Scientist: What surface of the target does this antibody Fv cover?

Colleague: A mostly helical patch on a bacterial stress-response A/B barrel domain-containing protein.

Scientist: Here is the target: MIKHIVAWKLKEENKKENALKIKVALEDLKDFIPEIKHIEVGINLNNTSAAMDVVLYSEFDNMNDLNSYQVNPHHVKTSNFVKSVVTERKVVDYEV

And the starting Fv: VH: QITLKESGPTLVKPTQTLTLTCTFSGFPLSEPELGISWIRQPPGKALEWLASIYSNDVKKYNPSLKSRLTVTKDTSKNQVVLTMTNMDPVDTATYYCARLEEGAFDYWGQGTLVTVSS VL: DIQMTQSPSSLSTSVGDRVTITCRASQDDVPVLAWYQQKPGKAPKLLIYDFTKLQSGVASRFSGSGSGTDFTFTISSLQPEDVATYFCQQWSLKGITFGQGTKLEIK

Predicted structure:
């Protein structure tokens, strides 16, 4: 089982609106991408110097399923939007 | 400067295997959703997608041709290789490689005409 | 797979005219759509991606619109250099397919 964790820092322009758009767009992928076993997007509450703005938590059966998810046309469409509104992206992929 | 170039034979006999190489430059295959694809165009006809290979090594094939196609890459050489088995005269076409980004083909090679005849 | 049906198959009109070309998808699962120009003996050139976004270096007279199964490509004012074949391309879970093309000529 693979956990895919992504954190973003957003551009200041329309930050709250864009955070919600990211949450809706990413969580909706569950309806289109069968490889996703679990998906959840959190919006940061505490604005410290170390804080990121939005986090994705997602689960996949294996690395092949994660890789397939990343090239899925629905994911790529959502990723293109996310890239347009963020300044920083950090990723941790791990197995349990 | 982003470029792609197809190389390989221009004449193939029926039943033979076609092998084409796409050599690309000016960009790394570093984003998972970035890919190189093979597309062909028979003379006077519509474009037909054959195969895609992504930076994370996911491969996708046209379902109607899947049993005949293999796509591989060598990122150290900036090359993508297409193999198509059991060639037939109906496979005569210009073969393109192209970069797949954001779901579209933004850079294309010049194409290579492959003629399949006895 | 998803079939893309273009109309018209050919079009002849005058310089300065507005040109409209449509693509219809056989199914409503089209997350990404693009439009291309192809001149004889040349590789296709990307004009519009992600339904409406203009590719860098492409003239602003070109535009795309539509959703669901019906997509429209427009040239706001036809220029002599726009004589070419135009076609759409979809990308979905079922693969990538292209429209059969619309040949555009000037009267």
């Amino acid at each position: 089982m693979i956990k895919h964790i992504v954190a973003w820092k957003l551009k200041e322009e329309n930050k709250k609106e864009n955070a919600l758009k990211i949450k809706v767009a990413l969580e909706d992928l569950k309806d289109f991408i069968p490889e996703i076993k679990h998906i959840e997007v959190g919006i940061n509450l505490n604005n410290t110097s170390a804080a990121m703005d939005v986090v994705l938590y997602s689960e996949f059966d294996n690395m092949n399923d994660l890789n397939s998810y990343q090239v899925n046309p629905h994911h790529v469409k959502t990723s293109n939007f996310v890239k347009s509104v963020v300044t920083e992206r950090k990723v941790v992929d791990y197995e349990v | 400067q982003i470029t792609l170039k197809e190389s390989g034979p221009t004449l193939v006999k029926p039943t033979q295997t076609l092998t084409l190489t796409c050599t690309f430059s000016g960009f790394p295959l570093s984003e998972p959703e970035l890919g190189i694809s093979w597309i062909r165009q028979p003379p006077g006809k519509a474009l037909e997608w054959l195969a895609s290979i992504y930076s994370n090594d996911v491969k996708k094939y046209n379902p109607s041709l899947k049993s005949r196609l293999t796509v591989t890459k060598d990122t150290s050489k900036n090359q993508v290789v297409l193999t198509m088995t059991n060639m037939d005269p109906v496979d005569t076409a210009t073969y393109y490689c192209a970069r797949l980004e954001e779901g579209a083909f933004d850079y294309w090679g010049q194409g290579t005409l492959v003629t399949v005849s006895s | 797979d998803i079939q893309m049906t273009q109309s018209p198959s050919s079009l002849s009109t005058s310089v300065g005219d507005r040109v409209t070309i449509t693509c219809r998808a056989s199914q409503d699962d089209v997350p990404v759509l693009a439009w291309y120009q192809q001149k004889p003996g040349k590789a296709p050139k990307l004009l519009i991606y992600d339904f409406t976004k203009l590719q860098s270096g492409v003239a602003s007279r070109f535009s795309g619109s539509g959703s669901g199964t019906d997509f429209t490509f427009t040239i706001s004012s036809l220029q002599p250099e726009d004589v070419a074949t135009y076609f759409c391309q979809q990308w979905s879970l079922k693969g990538i397919t292209f429209g059969q093309g619309t040949k555009l000529e000037i009267k």

Colleague: Numbering is sequential along each chain, and binder residues are marked VH or VL. All the structures and outcomes are computed estimates, with nothing measured.

Scientist: What do VL D29→I and P31→L do?

Colleague: VL D29 hydrogen-bonds to target H74, and VL P31 rests against target P73, H74 and K77. The pair is expected to hurt. Leucine still reaches those residues, but isoleucine makes no lasting contact. Losing the hydrogen bond or proline's rigidity may be responsible. The starting design remains the parent, the best so far.

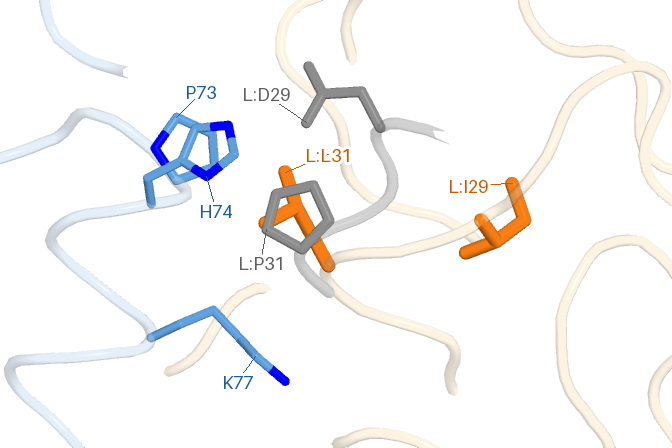
VL D29→I and P31→L near target P73, H74 and K77, with old side chains gray, new ones orange and target residues blue. These views use one predicted model apiece and draw its polar contacts as dashes; the text goes by what most predictions agree on, which may be fewer bonds.

Scientist: And VL V32→H?

Colleague: The valine only grazes target P73 and K77. Histidine is predicted to be beneficial, and this mutant becomes the parent. It packs against target P73, V76 and K77 and hydrogen-bonds to the P73 backbone, probably filling space that valine leaves empty. VH E33 also gains a hydrogen bond to target S79.

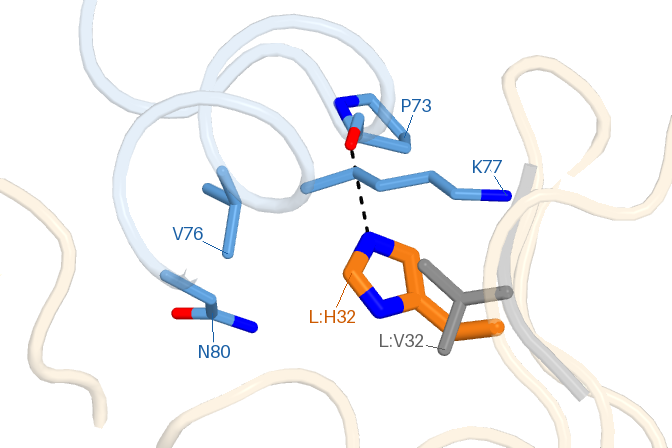
VL V32→H near target P73, V76, K77 and N80.

Scientist: What about VH E102→K?

Colleague: The glutamate lies against target N80. Lysine is expected to hurt badly. No reliable pose emerges, so contacts cannot explain why.

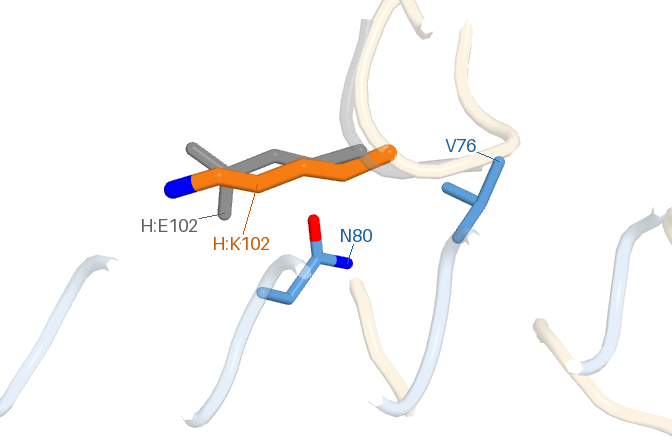
VH E102→K, overlaid on the parent's pose, near target V76 and N80.

Scientist: VL D29→Y together with H32→L?

Colleague: In this parent, VL D29 just brushes target H74, while VL H32 bonds to target P73 and covers V76 and K77. The prediction is neutral, so the parent stays. Leucine keeps the packing without the hydrogen bond, tyrosine meets target H74, and VL D50 gains a salt bridge to target K77 and a hydrogen bond to N80. Gains and losses may cancel.

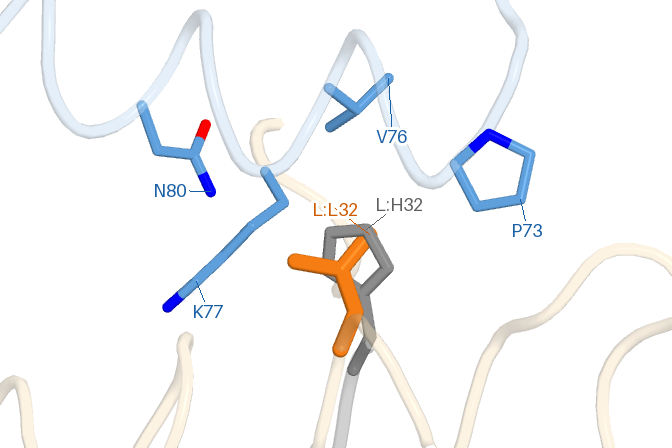
VL H32→L near target P73, V76, K77 and N80.

Scientist: How does VH V58→N fare?

Colleague: The valine sits against target N67 and V71. Asparagine is predicted to be strongly deleterious, leaving the pose uncertain. A polar amide probably makes a poor partner for nonpolar target V71.

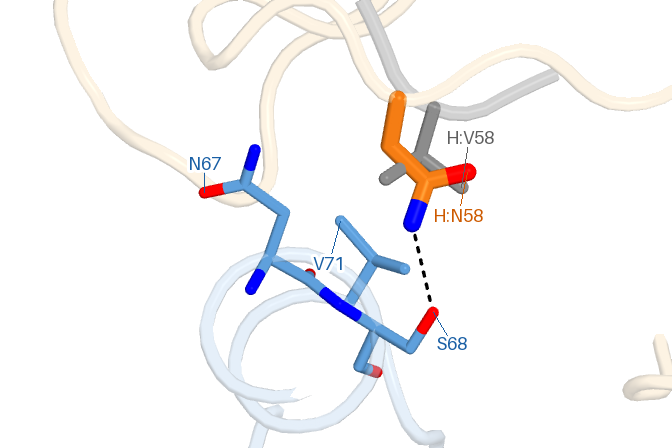
VH V58→N near target N67, S68 and V71.

Scientist: Suppose we combine VH Y54→L and VL H32→V.

Colleague: VH Y54 contacts target V71, and VL H32 spans target P73, V76 and K77. This is expected to hurt greatly. Leucine still meets target V71, but valine only skims P73, and VL L93 loses its contact with that proline. Undoing the earlier gain likely contributes, though leucine's share is unknown.

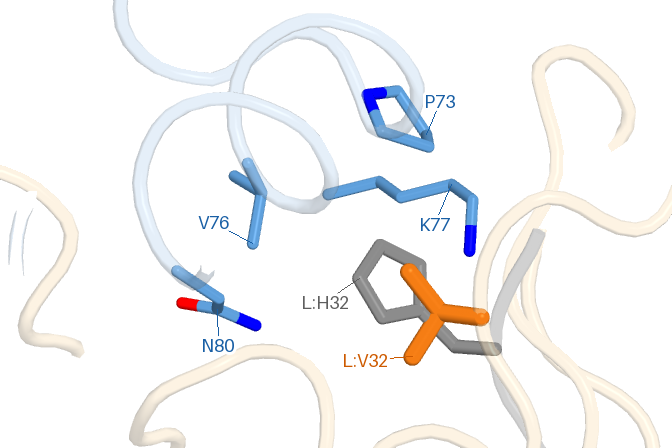
VL H32→V near target P73, V76, K77 and N80.

Scientist: And VH Y54→F with N56→S?

Colleague: The tyrosine touches target V71, and the asparagine hydrogen-bonds to the backbone of target N67. The mutant is predicted to be neutral and is not kept. Both positions retain their packing, the hydrogen bond goes, and VH E33 picks up target H75. Neither that bond nor the tyrosine hydroxyl seems essential.

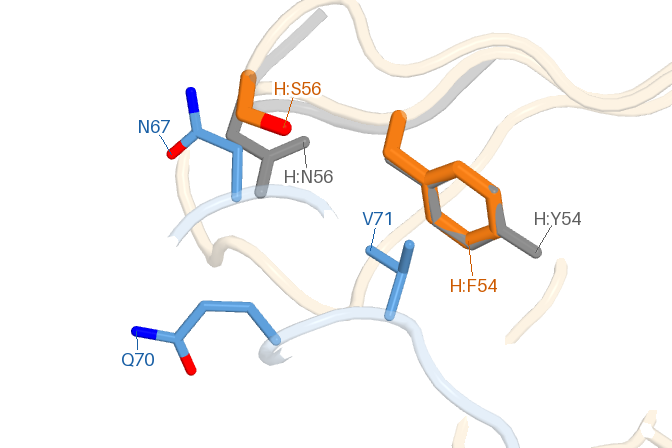
VH Y54→F and N56→S near target N67, Q70 and V71.

Scientist: What of VL H32→Y and L93→D?

Colleague: VL H32 bonds to the target P73 backbone, and VL L93 leans on target P73 and H74. Little change is expected, so the parent stands. Tyrosine packs against target V76 and K77, hydrogen-bonding to the K77 backbone and N80, while aspartate makes only glancing contacts. VL P31 and D50 gain polar contacts with target K77, but VH E33 loses its bond to target S79. It looks like an even trade.

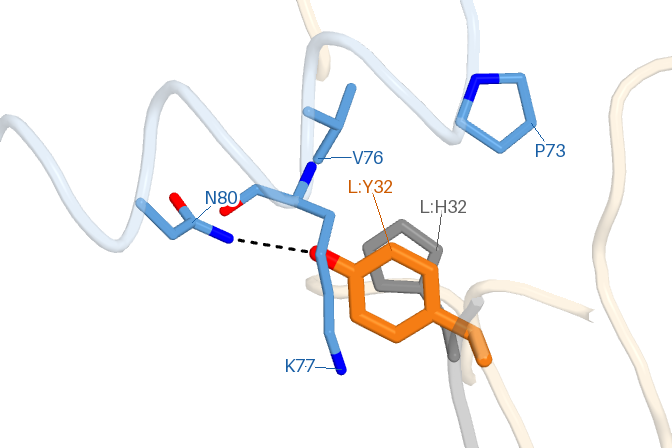
VL H32→Y near target P73, V76, K77 and N80.

Scientist: What happens with VH G103→I?

Colleague: The glycine hardly reaches target V76. The substitution is predicted to be highly deleterious. Isoleucine merely brushes target V76 and N80, VH E102 shifts from target N80 to V76 and K83, and VL L93 loses target P73 and H74. The bulk may displace the loop and disturb the wider fit.

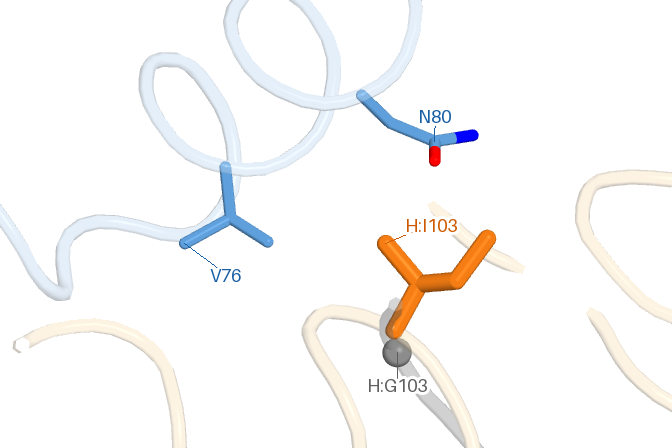
VH G103→I near target V76 and N80.

Scientist: And VL P31→Y?

Colleague: The proline nestles against target P73, H74 and K77. Tyrosine is expected to hurt severely, and the binder cannot be placed with confidence. Perhaps this spot needs proline's compact shape.

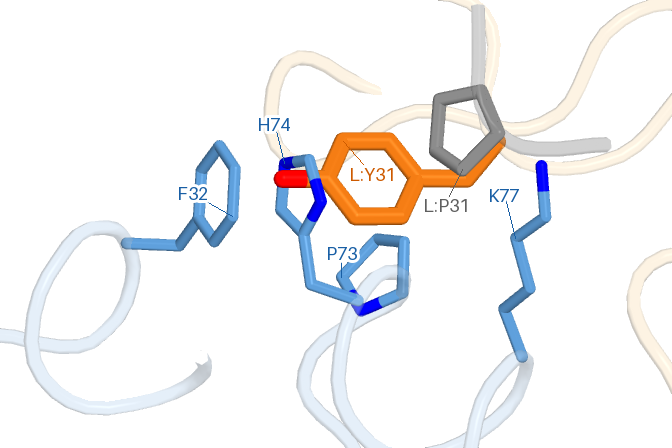
VL P31→Y, overlaid on the parent's pose, near target F32, P73, H74 and K77.

Scientist: How about VH E102→R with VL L93→D?

Colleague: The glutamate contacts target N80, and the leucine target P73 and H74. The pair is expected to help, and both substitutions enter the parent. Arginine packs against target N80 and hydrogen-bonds to it through the backbone, and VL D50 also bonds to N80. Aspartate now hydrogen-bonds to target N72 and H74, plausibly suiting that polar edge. Neither substitution is isolated, so neither gets sole credit. Still, positive charge alone seems not to explain the earlier lysine result.

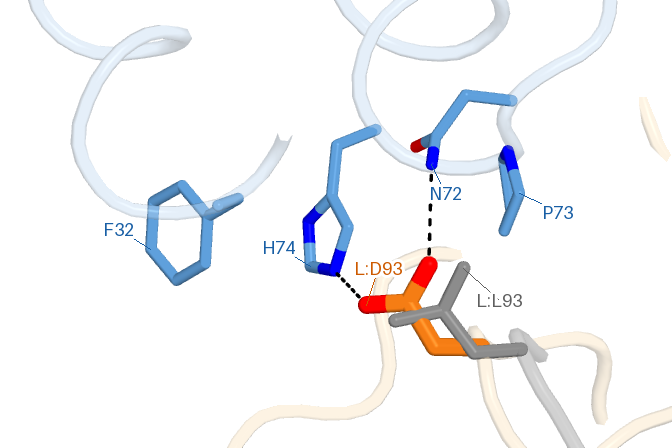
VL L93→D near target F32, N72, P73 and H74.

Scientist: VH Y54→F plus K60→H?

Colleague: The tyrosine rests on target V71, while the lysine has no stable contact. This mutant is predicted to be beneficial and becomes the parent. Both new rings meet target V71, although VL D50 loses its bond to target N80. Fuller enclosure of that valine may explain the gain, but the substitutions cannot be separated.

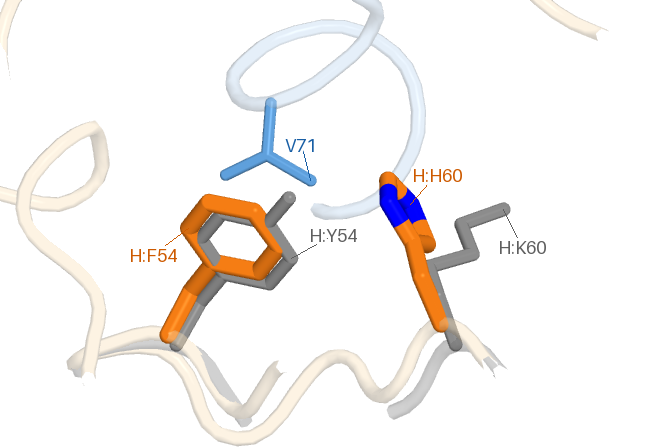
VH Y54→F and K60→H near target V71.

Scientist: What do VH F54→L and VL P31→R do?

Colleague: The phenylalanine covers target V71, and the proline target P73, H74 and K77. Replacing both is expected to hurt badly. No trustworthy pose results, and either substitution could be spoiling the packing.

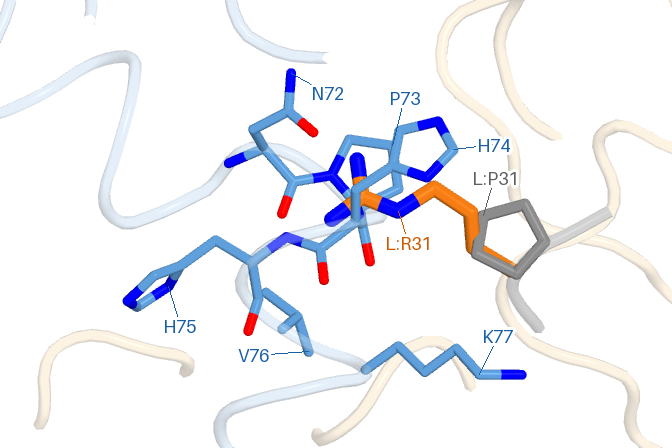
VL P31→R, overlaid on the parent's pose, near target N72 through K77.

Scientist: And VH F54→K with VL W91→F?

Colleague: VH F54 contacts target V71, and VL W91 lies across target P73 and V76. The pair is predicted to be strongly deleterious, with no dependable pose. A charge beside valine and a smaller ring could each weaken nonpolar packing.

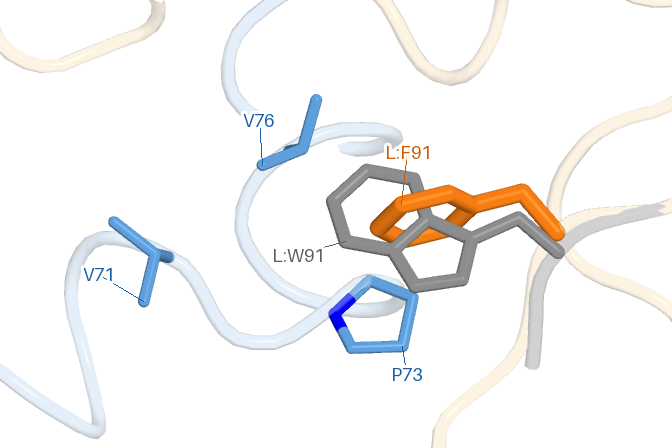
VL W91→F, overlaid on the parent's pose, near target V71, P73 and V76.

Scientist: What about VH G103→A and VL F51→P?

Colleague: The glycine grazes target V76, and the phenylalanine target K77. This is expected to hurt, so the parent stays. Alanine still only brushes target V76, and proline has no steady contact. Such small contact changes explain little, though either substitution could alter loop shape.

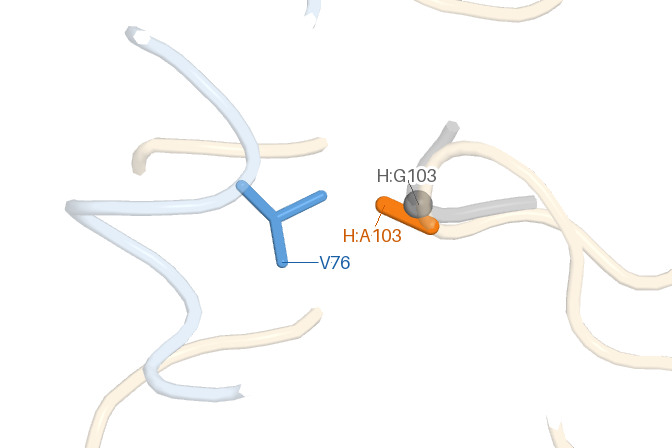
VH G103→A near target V76.

Scientist: How does VH V58→N fare in this parent?

Colleague: The valine still packs against target N67 and V71. Asparagine is again predicted to be strongly deleterious. The pose is unresolved, consistent with a continuing need for a nonpolar side chain.

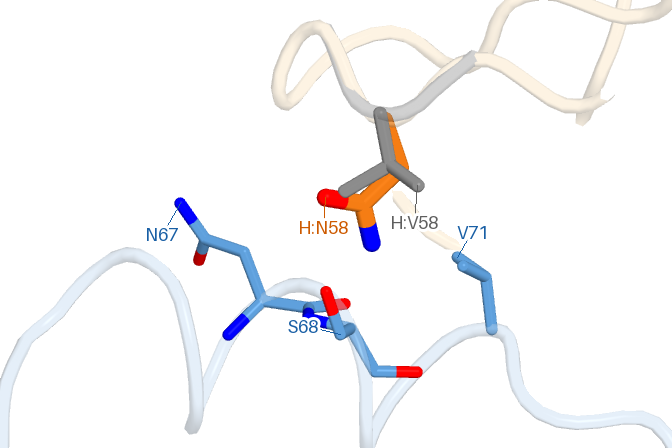
VH V58→N, overlaid on the parent's pose, near target N67, S68 and V71.

Scientist: Which design comes out best?

Colleague: The one carrying VH Y54→F, K60→H and E102→R with VL V32→H and L93→D. It is predicted to be far better than the start, with a confidently modelled interface.

Its sequence is: VH: QITLKESGPTLVKPTQTLTLTCTFSGFPLSEPELGISWIRQPPGKALEWLASIFSNDVKHYNPSLKSRLTVTKDTSKNQVVLTMTNMDPVDTATYYCARLERGAFDYWGQGTLVTVSS VL: DIQMTQSPSSLSTSVGDRVTITCRASQDDVPHLAWYQQKPGKAPKLLIYDFTKLQSGVASRFSGSGSGTDFTFTISSLQPEDVATYFCQQWSDKGITFGQGTKLEIK

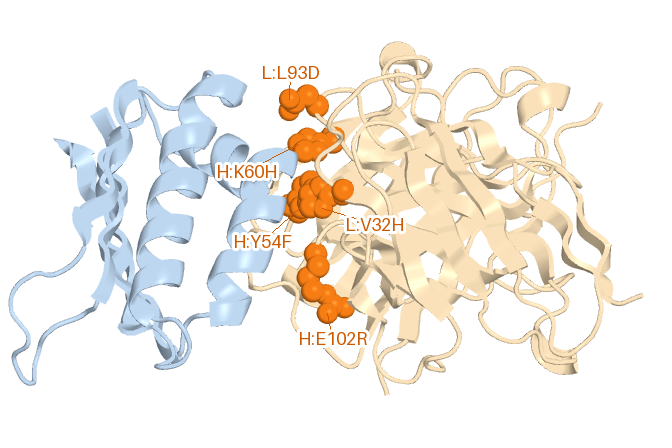
The final complex, with the target pale blue, the binder pale orange and the substituted side chains as orange spheres.

Scientist: So what does this target want from a binder?

Colleague: The predictions favor surrounding target V71 with an aromatic ring at VH 54, valine at VH 58 and histidine at VH 60. Along target P73 to K77, they favor VL P31, VL W91 and a side chain at VL 32 long enough to reach target V76, with histidine the best supported. Polar contacts border this packing: VL D93 with target N72 and H74, VH R102 with target N80, and VH E33 with target H75, S79 and K83.

They disfavor asparagine at VH 58, lysine at VH 102, bulk at VH 103 and tyrosine at VL 31. Other replacements of VL P31, a nonaromatic VH 54, a smaller VL 91 and proline at VL 51 also look risky, though that evidence comes only from paired substitutions.